Mutating a nanobody against a YlxR domain protein

The target is a YlxR domain-containing protein from Bacillota.

Target sequence: MKQKKIPLRMCLGCKEMKPKRELIRVVKNNEGEISIDLVGKKPGRGAYICRSADCLEQAIKAKRLEKAFETTIDMDIYNILKNQLEENDE

Starting nanobody: QVQLQESGGGLVQAGGSLRLSCTTSGRTGNIFYLSWFRQAPGEEREFVGAITWYSGNTYYADSVKGRFTISRDNAKNTFYLQMNSLKTEDTAVYYCAAKEAYGNNPRPEKYDYWGQGTQVTVSS

Co-folded model of the target and the binder:
């Protein structure tokens, strides 16, 4: 009997492969707009970060979202991500 | 899961002022923009202005620049449209709206949540 496997994605903070459900997906759509994809179904280029303040800080410091999306990342995007960590910290 | 409710609409004479309010509630953690739109009879909804959720930067349509000001009171979960020097062409139903994507596209279809609207009538 085959065991179902949760897909793995690399966290942009720690650079470790993690189960997709443990990560926050940030998506850049084909119009260049960036949003948080809580369900995992928004179309566009995805980037993933652990639900961890340390991983988010590392990704910010190393500009890894900027590199992944090949664009500047406004501080409001980072503020939304920080807020998501607080809302899911229960 | 975000609820928006406008208030403060009414009848005002041309040259007058009016302040609209929009109260936000629900899960607001993914909102990038809070905006005002308006719609006159027989016309499409028109962008009036926006304020960014975290940085508080404001943006306005050319037709209202210098006359309208958007502000926000986080303690009351409310943002405002201060309308000064009102003209009869400002007559419309005014809607508040919220957007969960980062991008300055002002088209109504990019907005995720809407209030029910409040009527502003500017008489000559």
């Amino acid at each position: 009997m085959k065991q179902k496997k949760i897909p793995l994605r690399m966290c942009l903070g720690c650079k470790e492969m993690k189960p997709k459900r443990e990560l926050i997906r940030v998506v850049k759509n084909n119009e260049g707009e960036i949003s948080i994809d809580l369900v995992g179904k928004k179309p566009g280029r995805g980037a993933y970060i652990c639900r961890s303040a340390d991983c988010l800080e590392q990704a910010i410091k190393a500009k890894r979202l900027e590199k992944a999306f090949e664009t500047t990342i406004d501080m409001d995007i980072y503020n939304i991500l920080k807020n998501q960590l607080e809302e899911n910290d229960e | 899961q975000v609820q928006l409710q406008e208030s403060g609409g009414g009848l005002v004479q041309a040259g007058g002022s009016l302040r609209l309010s929009c109260t936000t509630s629900g899960r607001t953690g993914n909102i990038f923009y809070l905006s005002w739109f308006r719609q006159a009879p027989g016309e499409e909804r028109e962008f009036v202005g926006a304020i960014t959720w975290y940085s508080g930067n404001t943006y306005y349509a050319d037709s209202v620049k210098g006359r309208f000001t958007i502000s926000r009171d986080n303690a009351k979960n409310t943002f405002y449209l201060q309308m000064n020097s009102l003209k009869t062409e400002d007559t419309a139903v005014y809607y508040c709206a919220a957007k969960e994507a980062y991008g300055n596209n002002p088209r109504p279809e990019k907005y995720d949540y809407w209030g029910q609207g409040t009527q502003v009538t500017v008489s000559s």

All structures and effects on binding described here are computed predictions, not laboratory measurements.

The first trial is Phe32Trp, in the nanobody's CDR1 loop (numbering runs sequentially along each chain). Phe32 rests against the target's Asp76, Ile77 and Ile80. In predicted binding, the variant falls far short of the starting design, which remains the baseline. It cannot be placed on the target with confidence, perhaps because the larger ring does not fit against this helix.

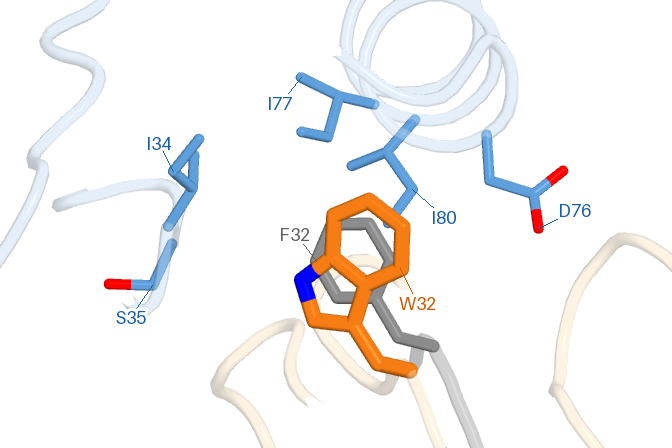
Phe32Trp near target Asp76, Ile77 and Ile80, with the old side chain gray, the new one orange and target residues blue. Dashes in these pictures mark polar contacts in a single prediction; some don't hold up in repeat predictions, and the text doesn't count them.

Lys99Leu, in CDR3, replaces a lysine that forms a salt bridge with the target's Glu33. The sequence containing it is predicted to bind more loosely, and is dropped. Leucine makes no lasting contact, and gains elsewhere, including a salt bridge from nanobody Arg27 to target Glu87, do not compensate. A greasy side chain may be unwelcome beside the acidic Glu33.

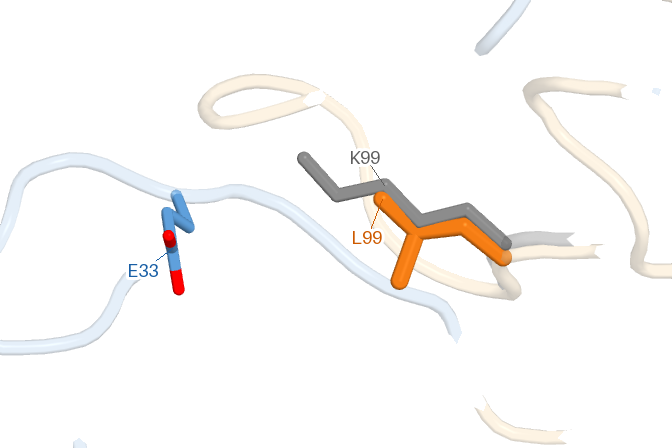
Lys99Leu beside target Glu33.

Tyr102Gln changes a CDR3 residue that pairs backbone to backbone with target Ile34, hydrogen bonds to Asp74 and lies against Asp74, Asp76 and Ile77. Predicted binding is improved, and this becomes the baseline. Glutamine keeps the backbone pairing, nestles among target Ile34, Ile73, Asp74 and Ile77, and hydrogen bonds to the backbone of Thr72 and Asp74. Its slim amide probably reaches polar groups that the ring cannot. Nanobody Phe32 and Tyr54 also gain contacts.

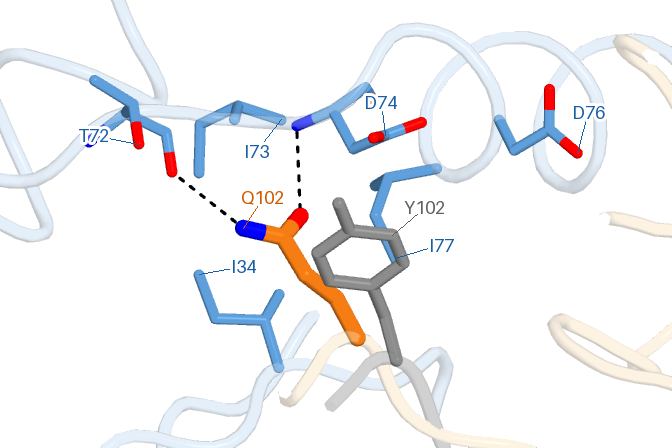
Tyr102Gln among target Ile34, Thr72, Ile73, Asp74, Asp76 and Ile77.

Next comes Asn104Pro, at a CDR3 position with no stable contact with the target. The takeaway is that predicted binding deteriorates sharply, so Asn104 stays. No reliable binding arrangement emerges. Proline restricts the backbone and may block a shape the loop needs.

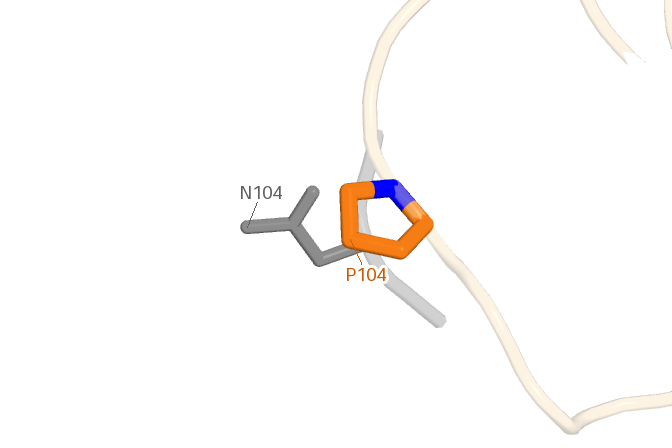
Asn104Pro, with no target residue close enough to draw.

Ala101Ile enlarges a CDR3 residue that only grazes the target's strand at Glu33, Ile34 and Ser35. The variant's modelled binding badly underperforms the baseline, and alanine is kept. Its position on the target becomes uncertain. A branched side chain may crowd the strand with which the nanobody's Gln102 pairs.

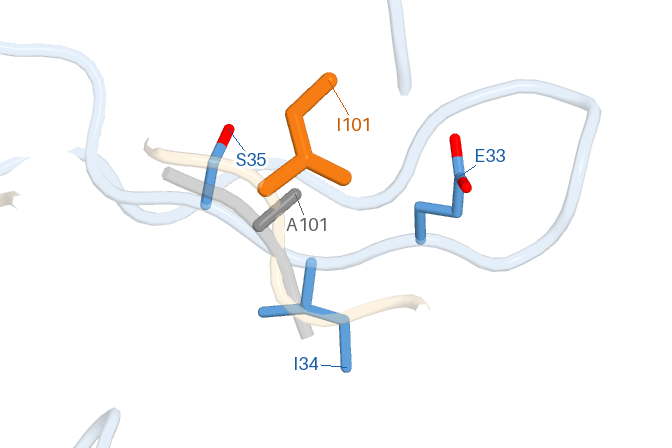
Ala101Ile beside target Glu33, Ile34 and Ser35.

In CDR2, Trp53Arg replaces a ring that just brushes target Asp76. This sequence is predicted to bind about as tightly as the baseline, which stands. Arg53 makes a backbone hydrogen bond to Asp76, and nanobody Glu100 gains a salt bridge to target Lys42, but these additions bring no clear benefit.

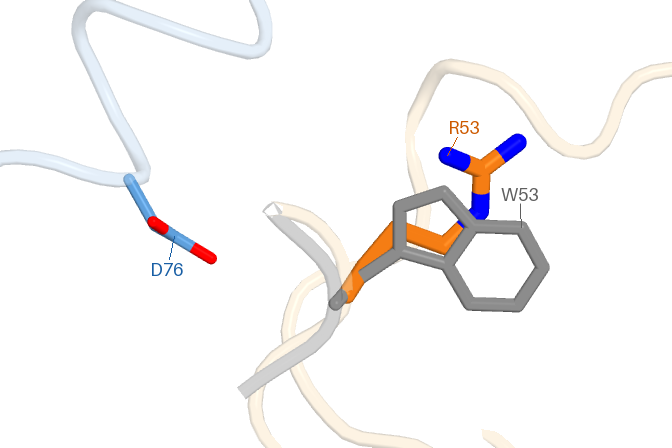
Trp53Arg beside target Asp76.

Asn105Pro alters another CDR3 asparagine with no lasting hold on the target. Computed binding is roughly preserved, and the mutation is not carried forward. The proline makes no regular contact either. The bridge from nanobody Glu100 to target Lys42 appears, while nanobody Tyr54 loses its backbone bond to target Asp76 and Gln102 slips off target Ile73. These changes may cancel out.

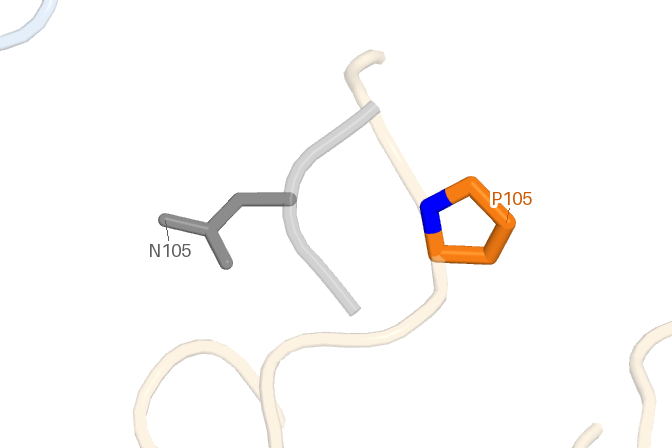
Asn105Pro, with the old nanobody laid onto the new pose and no target residue near enough to draw.

Lys99Ser again replaces the lysine that pairs with target Glu33. The upshot is that predicted binding improves, and Ser99 joins the baseline. Serine has no persistent target contact, but nanobody Lys110 takes over the bridge to Glu33, and Glu100 pairs with target Lys42. Leucine also gave up the original bridge, so that loss alone is unlikely to explain its result. A small polar residue may let the loop arrange its other charges better.

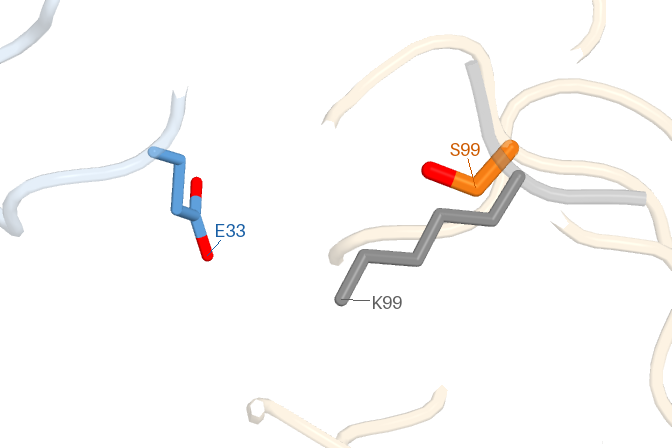
Lys99Ser beside target Glu33.

Gln102Arg replaces the glutamine that bonds to the backbone of target Thr72 and Asp74. The variant's predicted binding trails the baseline by a wide margin, and it is discarded. Arginine keeps the backbone pairing with target Ile34, but loses both of those bonds and leans only on Asp74. Nanobody Trp53 and Tyr54 also lose contacts with target Asp76. Despite the acidic surroundings, arginine seems too long to settle here.

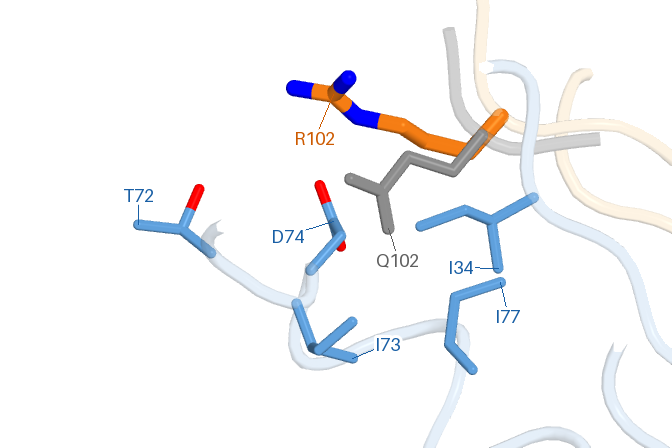
Gln102Arg among target Ile34, Thr72, Ile73, Asp74 and Ile77.

Trp53Arg returns on the current baseline, where Trp53 already makes a backbone hydrogen bond to target Asp76. The sequence is expected to bind with essentially unchanged tightness, so tryptophan stays. Arginine makes the same bond, which suggests that the side chain matters little to this contact.

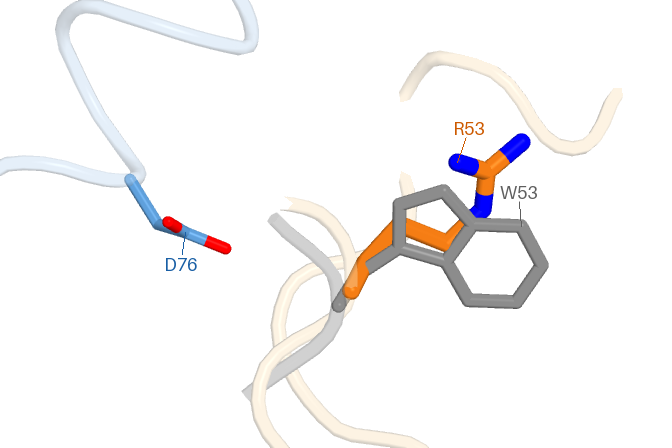
The repeated Trp53Arg mutation beside target Asp76.

Pro106Ser changes a CDR3 proline that has no regular contact with the target. Modelled binding is improved, making this the new baseline. Serine does not engage the target either, so the contacts do not explain the gain. A freer backbone might help the loop settle.

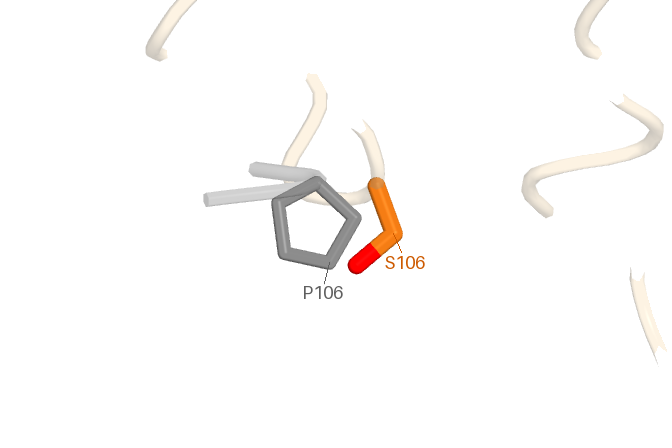
Pro106Ser, with no target residue within drawing range.

Gln102Tyr restores the original tyrosine in place of the glutamine tucked against target Ile34, Ile73, Asp74 and Ile77. The verdict is that predicted binding deteriorates greatly, and glutamine stays. The ring keeps the backbone pairing and most of the packing, but loses Ile73 and the bonds to the backbone of Thr72 and Asp74. Those bonds look like glutamine's main advantage.

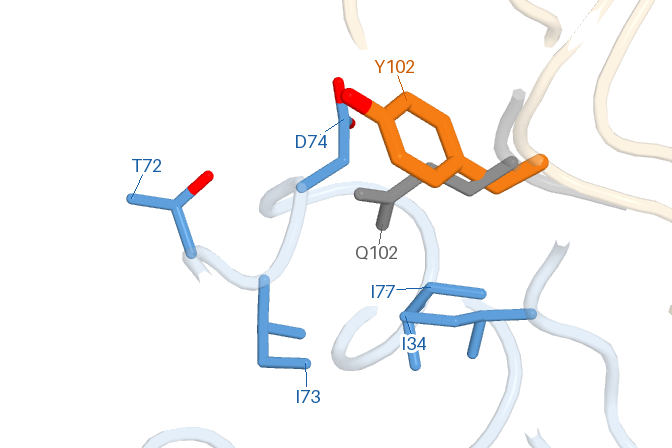
Gln102Tyr among target Ile34, Thr72, Ile73, Asp74 and Ile77.

Asn30Tyr alters a CDR1 residue that, in this baseline, hydrogen bonds to the backbone of target Ile36 and touches Leu38. The variant's computed binding underperforms the baseline, so Asn30 is retained. Tyrosine lies against target Ile36, Leu38 and Gln84 and hydrogen bonds to Gln84. The broader contact apparently does not repay the lost bond to the backbone.

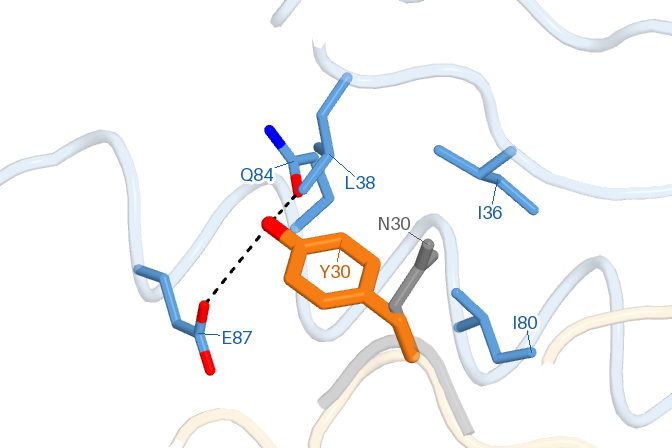
Asn30Tyr near target Ile36, Leu38 and Gln84.

Gln102Ile puts a branched hydrocarbon in place of the amide that reaches target Thr72 and Asp74. This sequence is predicted to bind far more loosely and is set aside. No dependable complex is found. Although target isoleucines lie nearby, the new side chain cannot form hydrogen bonds, and its branching may hinder the fit.

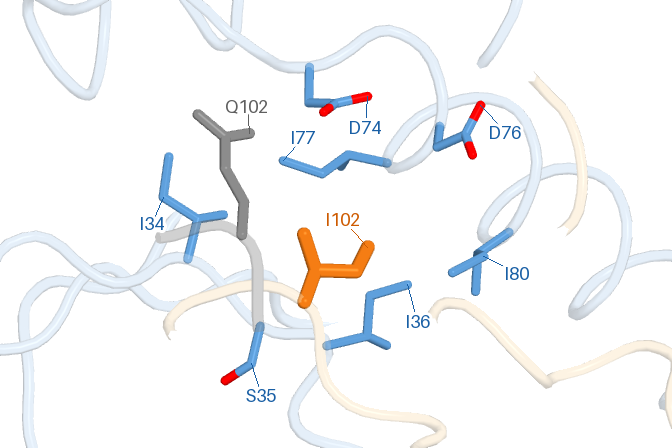
Gln102Ile near target Ile34, Asp74, Asp76 and Ile77.

Gln102Phe places a plain aromatic ring at the same site, between target Ile34 and the loop around Asp74. Predicted binding is severely impaired, and the baseline holds. The backbone pairing survives, but the ring rests only on target Asp74 and Ile77. Nanobody Tyr54 trades packing against target Asp76 for a hydrogen bond to Asn83. The missing amide bonds are again the likely cost.

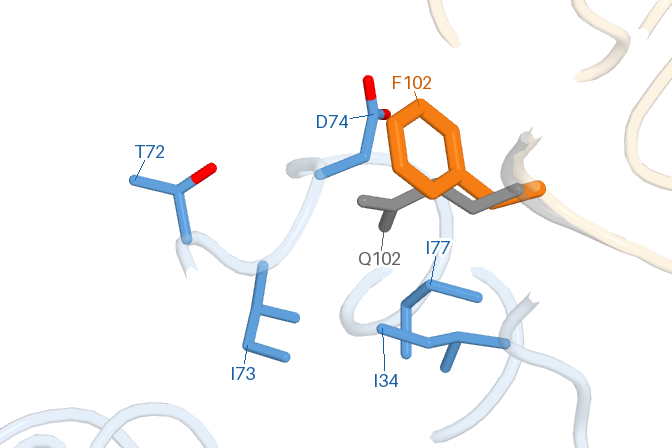
Gln102Phe among target Ile34, Thr72, Ile73, Asp74 and Ile77.

Gln102Trp brings a larger ring to glutamine's place against target Ile34, Ile73, Asp74 and Ile77. The takeaway is that modelled binding deteriorates steeply, so it is not adopted. Tryptophan touches all those residues, adds Thr72 and keeps the backbone pairing, yet lacks glutamine's side-chain hydrogen bonds. Covering the surface appears to be no substitute for them.

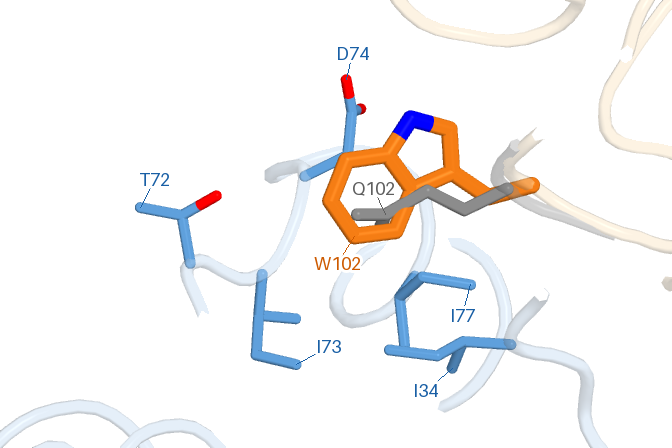
Gln102Trp among target Ile34, Thr72, Ile73, Asp74 and Ile77.

Phe32Tyr adds a hydroxyl to the CDR1 ring that now sits on target Asp74, Asp76, Ile77 and Ile80. The variant's predicted binding falls below the baseline, and phenylalanine stays. Tyrosine hydrogen bonds to Asp74 instead of packing against it, and nanobody Tyr54 loses its packing against target Asp76. The new bond may not cover the cost of fitting a polar group into a snug space.

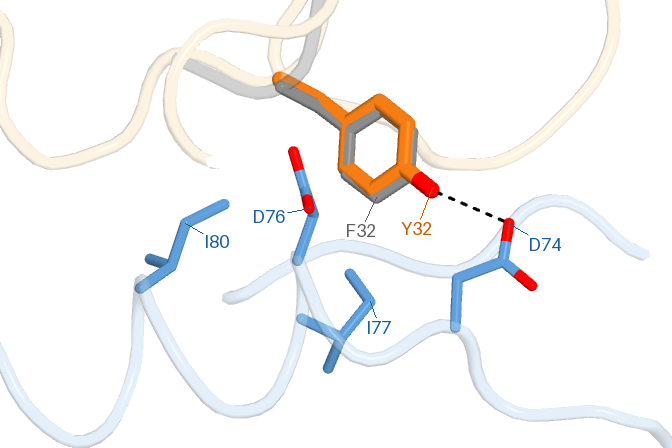
Phe32Tyr against target Asp74, Asp76, Ile77 and Ile80.

Gly103Asn adds a side chain to a CDR3 residue that scarcely reaches target Glu33. The sequence is predicted to bind more loosely, so glycine is kept. Asparagine does rest against Glu33, but the loop may depend on glycine's small size or backbone freedom.

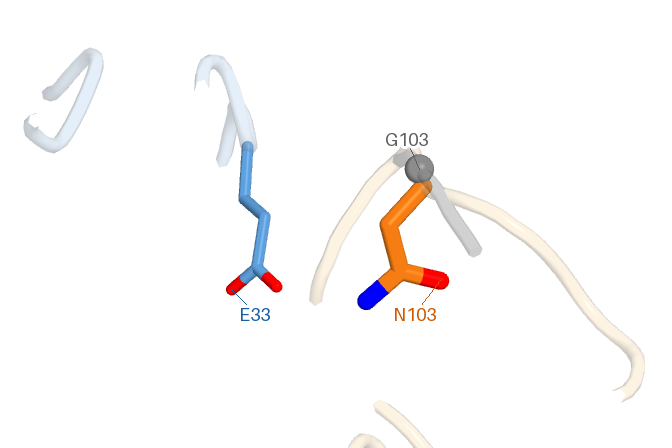
Gly103Asn beside target Glu33.

The best design overall carries Lys99Ser, Tyr102Gln and Pro106Ser. It is predicted to bind far better than the starting nanobody, and its interface is modelled with confidence.

Final nanobody: QVQLQESGGGLVQAGGSLRLSCTTSGRTGNIFYLSWFRQAPGEEREFVGAITWYSGNTYYADSVKGRFTISRDNAKNTFYLQMNSLKTEDTAVYYCAASEAQGNNSRPEKYDYWGQGTQVTVSS

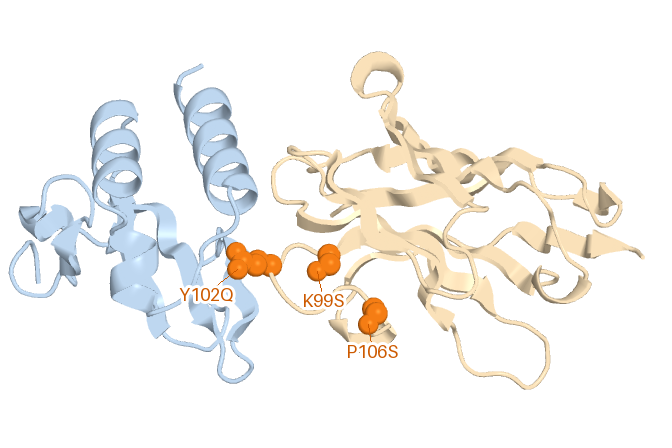
The final complex, with the target pale blue, the nanobody pale orange and the side chains from Lys99Ser, Tyr102Gln and Pro106Ser as orange spheres.

Against this target, the predictions favor a binder that hydrogen bonds to exposed backbone. Nanobody Gln102 pairs with target Ile34 while its side chain bonds to Thr72 and Asp74, and nanobody Asn30 bonds to target Ile36. On the target helix running through Asp76, Ile77 and Ile80, they favor phenylalanine at position 32, accompanied by packing from nanobody Tyr54 and hydrogen bonds from Ser55. Complementary charges complete the interface, with nanobody Glu100 meeting target Lys42 and nanobody Lys110 meeting target Glu31 and Glu33. Serines at 99 and 106 seem to help indirectly.

The predictions disfavor arginine, isoleucine or aromatic rings at nanobody position 102, bigger rings at 32, tyrosine at 30, leucine at 99, added bulk at 101 or 103, and proline at 104. Here, a compact side chain that reaches the target's backbone tends to do better than a large one that covers more surface.